Fitting a nanobody to a helix on a response regulator domain

An exposed helix that mixes oily and charged side chains poses a double problem: a binder must shield the oily ones from water without stranding a charge or a hydrogen-bonding group. The target here, a response regulatory domain-containing protein from Bacteroidota, offers such a helix, with two phenylalanines, two isoleucines and an arginine close together. All structures and binding outcomes below are predictions, and none has been checked by experiment.

Target sequence: MRDPKDLKILFAEDNRIIQRIAFFTFGQMGIPIDFASNGKEALEMYRNKKYDLILMDMQMPVMDGLEATRQIRAFEKETNPDNRVYIVALTANIISEKKDECLLAGMDDFMEKPFQEQKLRSLLLKSF

Starting nanobody: EVQLVESGGGLVQPGGSLRLSCAASGFTSSIIKMAWFRQAPGKEREFVAESRSNGAADYGASVVGRFTMSRDDSKNTVYLQMNSLRAEDTAVYYCAAAARGRSSGYRGYWGQGTLVTVSS

A model of the two together, with the target as the first chain:
């Protein structure tokens, strides 16, 4: 069983206040986290470092979460198809009409905003 | 055990001043960052102020010019001087800290919060 504290986690989020809150909250859990401020930055960071989990905000400037996921999946198919990062969509409204589009883009799970420590702990325990 | 204890909250009139303290205890490694956040009922938590190890501070747009954060490294305590208070400053104020971790870079901590009410 992997200790959540050994996971490599990337959080793609454009709101610096949410990033700061996440910084202290993940730090309280003992889980280090990297931040990307848009989908393009998230893709670039993924190309340069292996991650176990990406928490992908759906709406971001420059490149949104759906497009970032598509490009990450294309990158994996081209370079290492057996190494698939777990991608969780972060959305303000978990309504089903966009779930099919997210799954087709390659997302693995969903989590509602605002971010909650207990929900993250549950996700990590179930998935890793 | 690590603790962050906020104090100094209370009832104050608009235009008044209040000073919050956050005492940090139980840390076995260096504190690299301390910050203040606030949360009004029904609203998302808002960034207020953050102090870096070099003593410089950053402020949220809604409080810049009115609030001043200071730090007493000898006591691992940060202060938030709040001047020219307004009704919209009413919130629970939370202290947060990050310290060097053993193997993963850092550990984070949140305090329990102290209530500030600005009301006639």
């Amino acid at each position: 069983m992997r200790d959540p504290k050994d996971l490599k986690i990337l959080f793609a989020e454009d709101n610096r206040i949410i990033q700061r809150i996440a910084f202290f909250t993940f730090g309280q859990m003992g889980i280090p986290i990297d931040f990307a401020s848009n989908g393009k930055e998230a893709l670039e960071m993924y190309r340069n470092k292996k991650y176990d989990l990406i928490l992908m905000d759906m709406q971001m400037p420059v490149m949104d979460g759906l497009e970032a996921t598509r490009q990450i999946r294309a990158f994996e198919k081209e370079t290492n198809p057996d190494n698939r990062v777990y991608i969780v969509a972060l959305t303000a409204n978990i309504i089903s009409e966009k779930k099919d589009e997210c799954l087709l883009a390659g997302m693995d799970d969903f989590m509602e905003k605002p971010f909650q420590e207990q929900k993250l702990r549950s996700l990590l325990l179930k998935s890793f | 055990e690590v603790q962050l204890v906020e104090s100094g909250g209370g009832l104050v009139q608009p235009g008044g001043s209040l000073r919050l303290s956050c005492a940090a205890s139980g840390f076995t490694s260096s504190i690299i960052k301390m910050a203040w956040f606030r949360q009004a009922p029904g609203k998302e938590r808002e960034f207020v102020a953050e102090s870096r190890s070099n003593g410089a501070a950053d402020y949220g747009a809604s409080v810049v010019g009115r609030f001043t954060m200071s730090r007493d490294d000898s006591k691992n305590t940060v202060y938030l001087q709040m001047n020219s208070l307004r009704a919209e400053d009413t919130a629970v104020y939370y202290c947060a800290a990050a310290a060097r971790g053993r193997s993963s870079g850092y550990r984070g901590y949140w305090g329990q919060g102290t209530l500030v009410t600005v009301s006639s």

Residues are numbered sequentially along each chain, without an antibody scheme. At the start, the binder's framework residues Phe37, Phe47 and Trp110 cover the target's Ile17, Ile21 and Phe24. In the binder's CDR loops, Glu50 forms a salt bridge with target Arg20, while CDR3 lies over target Phe23, Phe24 and Gly27. Each step makes several swaps in the incumbent, the best design so far, and is judged against it.

Step 1. K33P/D58E/R107Y is much less likely to bind, by the model. The binder's Lys33 (CDR1) rests on the target's Phe23 and Phe24, Asp58 (CDR2) grazes target Arg20, and Arg107 (CDR3) touches target Gly30 while lying near the like-charged target Lys5. The variant has no reliable placement, so its new contacts are unknown. Proline may distort the strand beneath CDR1, outweighing any relief of charge repulsion. The starting design remains the incumbent.

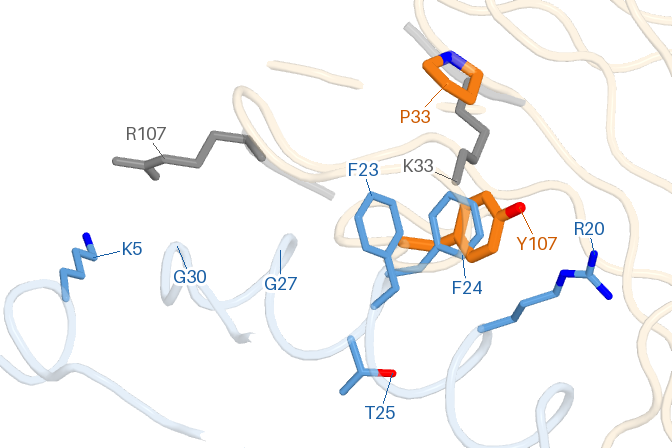
R107Y and K33P laid onto the earlier pose near target Lys5, Phe23, Phe24 and Gly30, with old side chains gray, new ones orange and target residues blue. Only one of the repeated predictions is pictured each time, with dashes for its possible hydrogen bonds; the description keeps to bonds found in a majority of the models.

Step 2. S29F/R52Y/A98E/R100K is expected to be a stronger binder and becomes the incumbent. In CDR3, Ala98 lay against the target's Phe23 and Phe24; Glu98 keeps the Phe23 contact and adds a salt bridge to target Arg20. An arginine can engage two carboxylates, so this is the likeliest source of the gain, though it is not tested alone. Binder positions 29 (CDR1), 52 (CDR2) and 100 (CDR3) make no lasting contact before or after. The fit also shifts: the binder's Lys33 and Ala35 leave the phenylalanines, Arg107 settles on target Gly27, and Tyr106 now only brushes target Phe23.

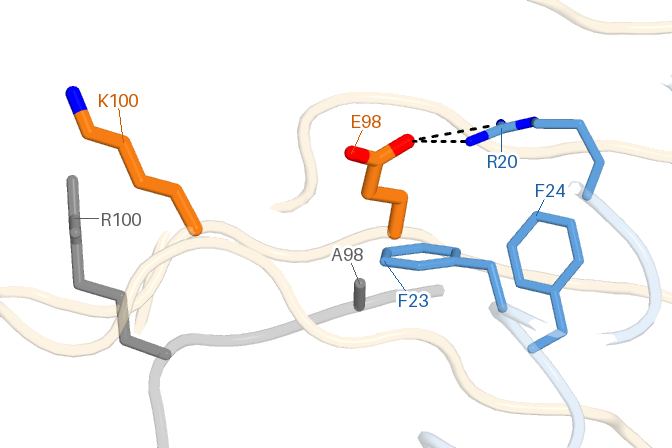
A98E and R100K, shown with target Arg20, Phe23 and Phe24.

Step 3. With Y106M/R107T/G108V, the model finds binding far less likely. All three swaps fall in CDR3. Besides the light touch of Tyr106, this stretch supplies a hydrogen bond from Arg107 to the backbone of target Gly27, and a backbone-to-backbone bond from Gly108 to target Gln28. Branched threonine and valine may hinder so close an approach. The incumbent stays.

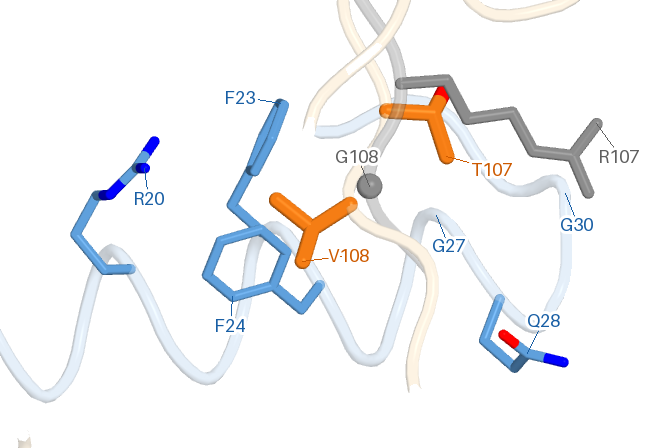
G108V and R107T on the earlier pose, near target Phe23, Gly27 and Gln28.

Step 4. E98D/Y106P/R107Y/Y109F is expected to be a much weaker binder and is dropped. Aspartate keeps the charge of the binder's Glu98 but is one carbon shorter, so it may not reach target Arg20. Proline constrains CDR3, tyrosine replaces the arginine bonded to target Gly27, and binder Tyr109, which skims target Phe24 and Gln28, loses its hydroxyl. No convincing complex emerges to show which matters most.

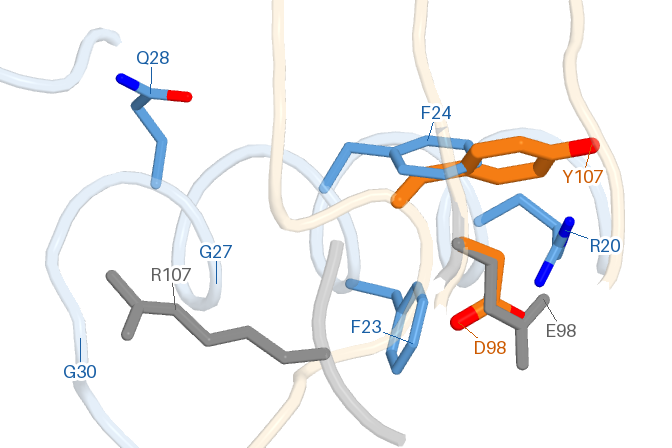
R107Y and E98D overlaid on the earlier pose, with target Arg20, Phe23 and Gly27.

Step 5. E50K/Y106L makes binding much less likely, by the model. The binder's Glu50, in CDR2, pairs with target Arg20, and lysine would turn that attraction into repulsion. This seems a larger disturbance than putting leucine at binder position 106, where tyrosine hardly meets target Phe23. Neither swap is kept.

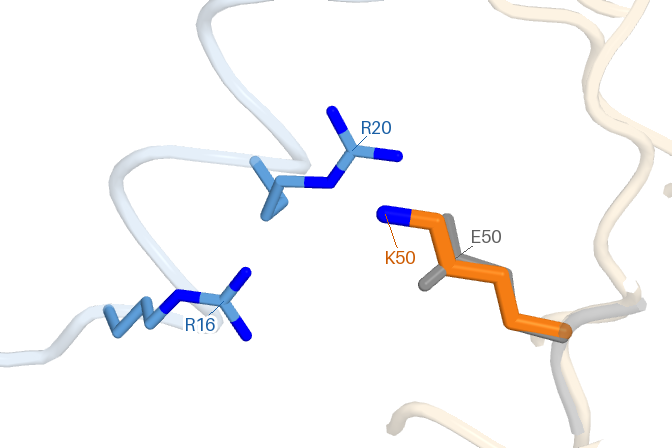
E50K on the earlier pose, beside target Arg16 and Arg20.

Step 6. A far weaker binder is also expected from E50G/Y106F/G108S, so the incumbent holds. Glycine removes the salt bridge from binder position 50 to target Arg20 without adding a positive charge, while phenylalanine preserves the ring at 106. Losing the bridge may be enough, but serine also adds a side chain where binder Gly108 meets the backbone of target Gln28.

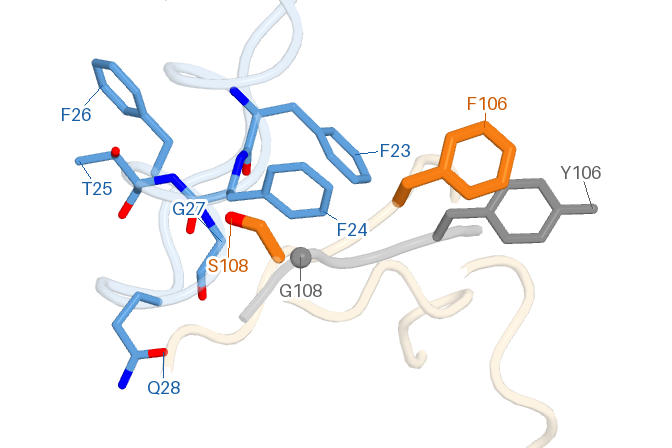
G108S and Y106F placed on the earlier pose, near target Phe23, Gly27 and Gln28.

Step 7. E50Q/Y106N/G108K/Y109N is, by the model, far less likely to bind and is set aside. Glutamine has the shape of the binder's Glu50 but lacks the charge that attracts target Arg20. In CDR3, small polar asparagines replace both tyrosines bordering the target's phenylalanines, and a long lysine replaces Gly108. Charge pairing and backbone fit could both suffer.

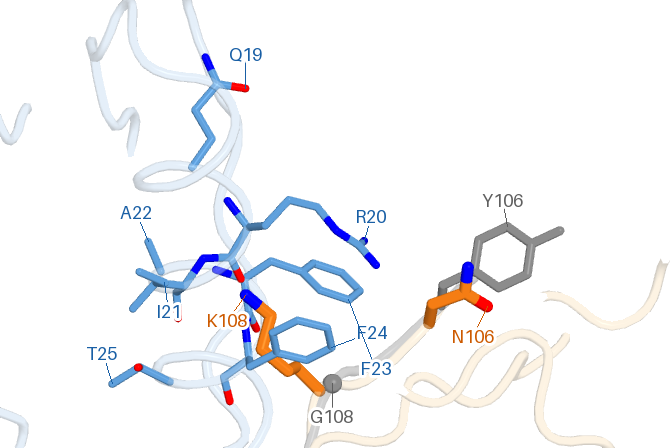
G108K and Y106N on the earlier pose, with target Arg20, Phe23 and Phe24.

Step 8. The variant K33R/E98D/G108Y/Y109W is expected to bind much more weakly. In the incumbent, binder Lys33 sits near the like-charged target Arg20. Arginine preserves that repulsion, while Asp98 shortens one of the acids that offset it. Large rings at binder positions 108 and 109 may also crowd the approach to target Gln28. The incumbent is unchanged.

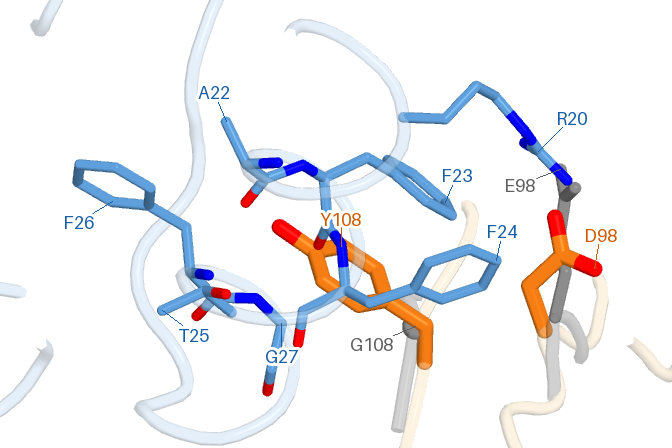
G108Y and E98D laid onto the earlier pose, near target Arg20, Phe23, Phe24 and Gly27.

Step 9. For K33Q/E50Q/G108H/Y109K, the predicted likelihood of binding falls sharply. Neutralizing binder Lys33 should ease repulsion with target Arg20, but neutralizing Glu50 gives up the salt bridge to that same residue. Histidine adds bulk at the backbone contact with target Gln28, and lysine brings a charge next to target Phe24. Any benefit at position 33 is hidden, and the set is discarded.

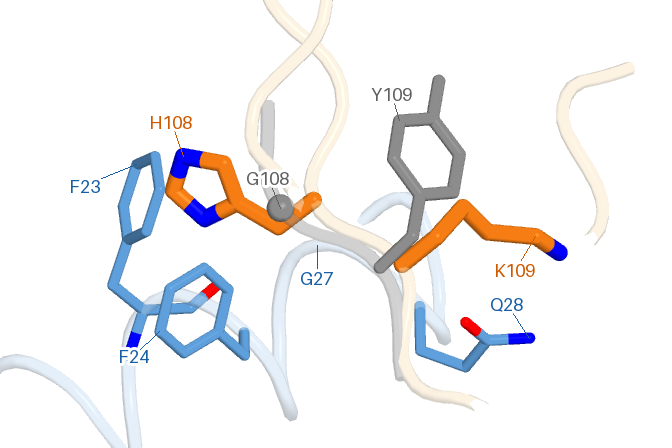
G108H and Y109K on the earlier pose, with target Phe23, Phe24, Gly27 and Gln28.

Step 10. A96L/Y109F is expected to be a far weaker binder, and the incumbent stands. The binder's Ala96, at the base of CDR3, sits against target Phe24. Leucine suits an aromatic partner chemically, but only if there is room. Since the other swap merely removes a hydroxyl from a lightly engaged ring, crowding at 96 is the more plausible cause.

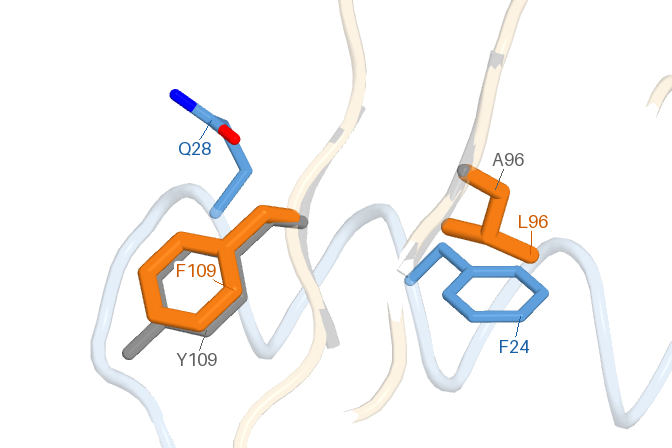
A96L and Y109F overlaid on the earlier pose, beside target Phe24 and Gln28.

Step 11. The model rates A96L/Y106D/R107I/G108L much less likely to bind. Leucine again replaces the small binder residue against target Phe24, and aspartate puts a charge beside target Phe23. Bulky hydrocarbons take over positions 107 and 108, which hydrogen-bond to target Gly27 and Gln28. Extra greasy surface probably cannot make up for poor fit, and none of it is carried forward.

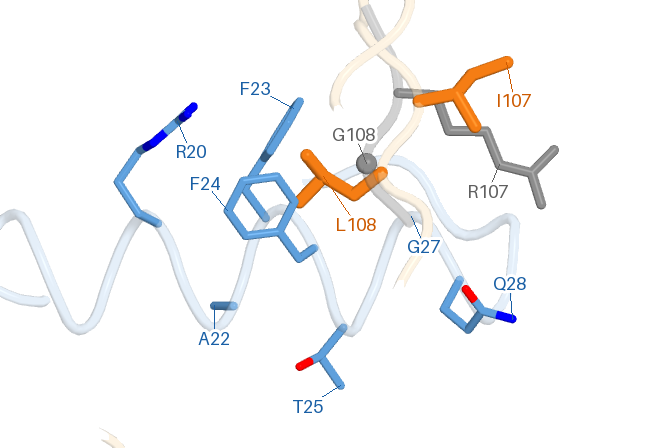
G108L and R107I on the earlier pose, near target Phe24, Gly27 and Gln28.

Step 12. A96V/Y109W likewise gives a much weaker expected binder and is rejected. Valine is a smaller increase over binder Ala96 than leucine, but it branches right beside the backbone. The result fits a tight space against target Phe24, although the larger tryptophan at binder position 109, next to target Phe24 and Gln28, could also be responsible.

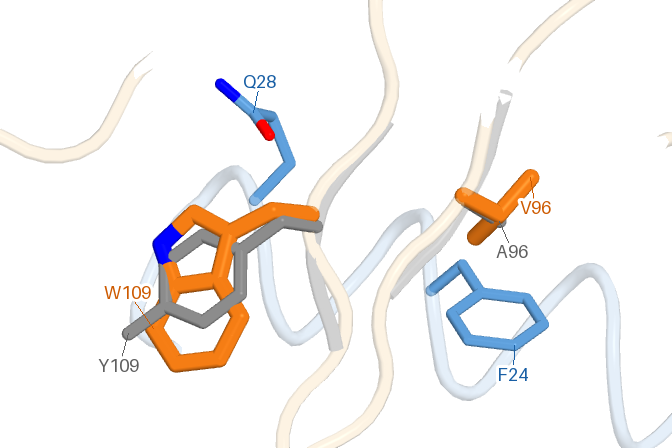
A96V and Y109W placed on the earlier pose, with target Phe24 and Gln28.

Step 13. A96L/A97G/G108H/Y109R is far less likely to bind, by the model. The binder's Ala97 makes only glancing contact with target Phe24, and glycine there could loosen the base of CDR3. That freedom does not rescue a design with larger residues at 96 and 108 and a new charge at 109, all facing target Phe24 or Gln28. The incumbent remains.

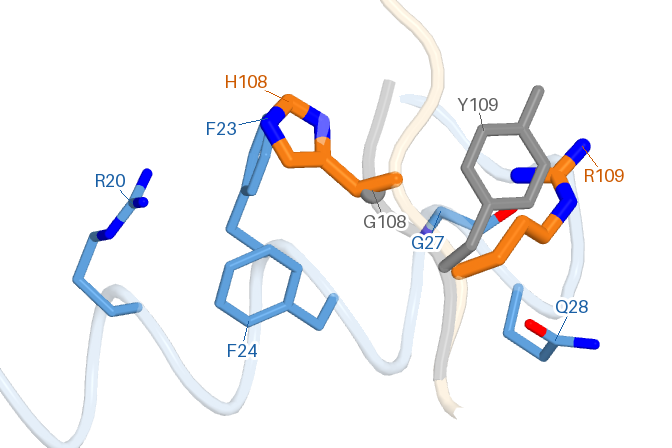
G108H and Y109R on the earlier pose, near target Phe24, Gly27 and Gln28.

Step 14. From E98D/Y109Q, the expectation is a far weaker binder, so both swaps are dropped. Glutamine removes the binder's ring beside target Phe24 and Gln28. Aspartate shortens the side chain that both lies on target Phe23 and reaches target Arg20. Length may matter as much as charge at 98, but each Asp98 variant also changes 109, so the effects cannot be separated.

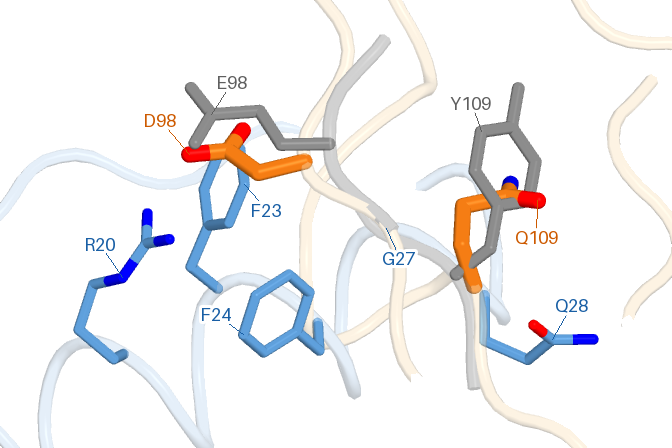
E98D and Y109Q laid onto the earlier pose, with target Arg20, Phe23, Phe24 and Gln28.

Step 15. R102S/S103G is more likely to bind, by the model, and takes over as the incumbent. Neither CDR3 position holds a steady contact with the target, before or after, so contacts do not explain the gain. Shedding a positive charge or letting the loop turn more easily might help.

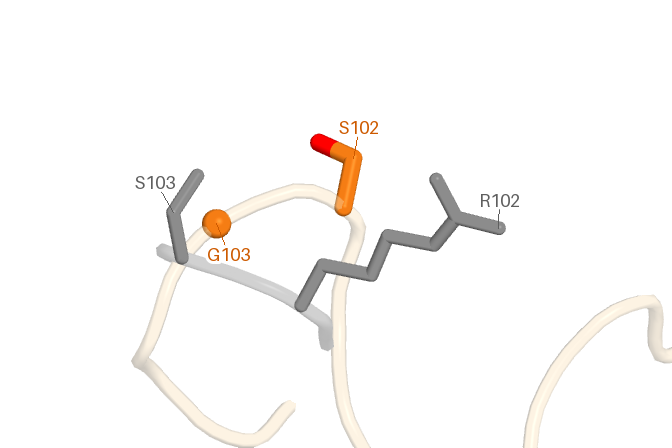
R102S and S103G, with the old binder laid onto the new pose and no target residue close enough to draw.

Step 16. A97F/E98I/R107A is expected to be a much weaker binder than this new incumbent, which stays. Isoleucine at binder position 98 could still touch target Phe23 but cannot pair with target Arg20. Alanine strips away the side chain that lay on target Gly27, and phenylalanine at 97 may be too large for the base of CDR3, near target Phe24.

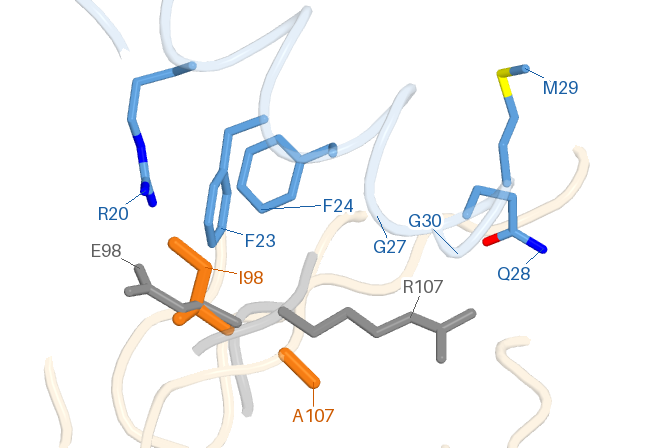
R107A and E98I on the earlier pose, near target Arg20, Phe23 and Gly27.

Step 17. K33I/G101L/Y106K is expected to be a stronger binder, and all three swaps are kept. Ile33 only grazes target Arg20, removing the like charge that the binder's lysine held near it. Lys106 rests against target Phe23, which the tyrosine only brushed; lysine's long chain and terminal charge can both suit an aromatic ring. Position 101 in CDR3 stays clear of the target. The changes at 33 and 106 are each plausible contributors, but neither is isolated.

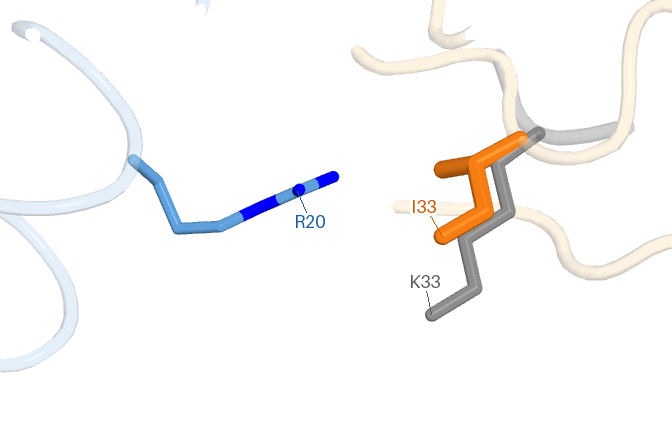
K33I, shown beside target Arg20.

The best design combines steps 2, 15 and 17. By the model it is far more likely to bind than the starting nanobody, though confidence in its interface is only moderate.

Final nanobody: EVQLVESGGGLVQPGGSLRLSCAASGFTFSIIIMAWFRQAPGKEREFVAESYSNGAADYGASVVGRFTMSRDDSKNTVYLQMNSLRAEDTAVYYCAAEAKLSGSGKRGYWGQGTLVTVSS

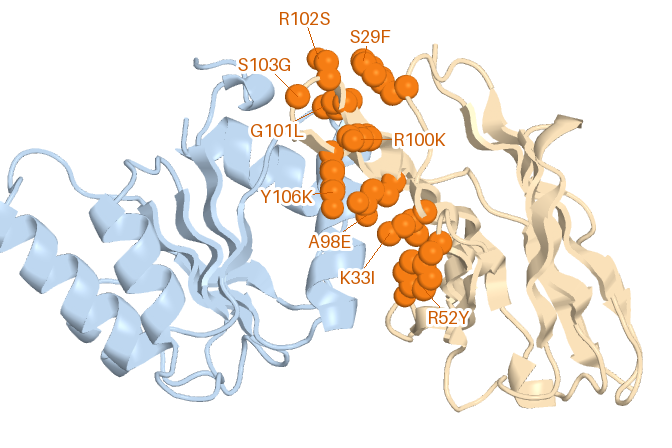
The whole final complex, with the target pale blue, the binder pale orange and side chains that differ from the start as orange spheres.

For this target, the predictions favor a hydrophobic framework face. The binder's Phe37 and Trp110 cover target Ile21 and Phe24, Phe47 covers Ile17, and Trp110 also hydrogen-bonds to Thr25 and Gln28. At the edge, binder Glu44 touches target Pro114. These framework residues are never swapped, so their roles are read from the structure alone.

The predictions also favor two glutamates, at binder positions 50 and 98, around target Arg20, with uncharged isoleucine nearby at 33. CDR3 fares best with small Ala96 against target Phe24, Lys106 along Phe23, Arg107 on Gly27, Gly108 against the backbone of Gln28, and Tyr109 left in place. They disfavor neutralizing or reversing either acid, shortening Glu98, replacing Arg107, or adding bulk at 96 or 108. Because swaps always come in groups, these preferences are inferred from patterns across the variants.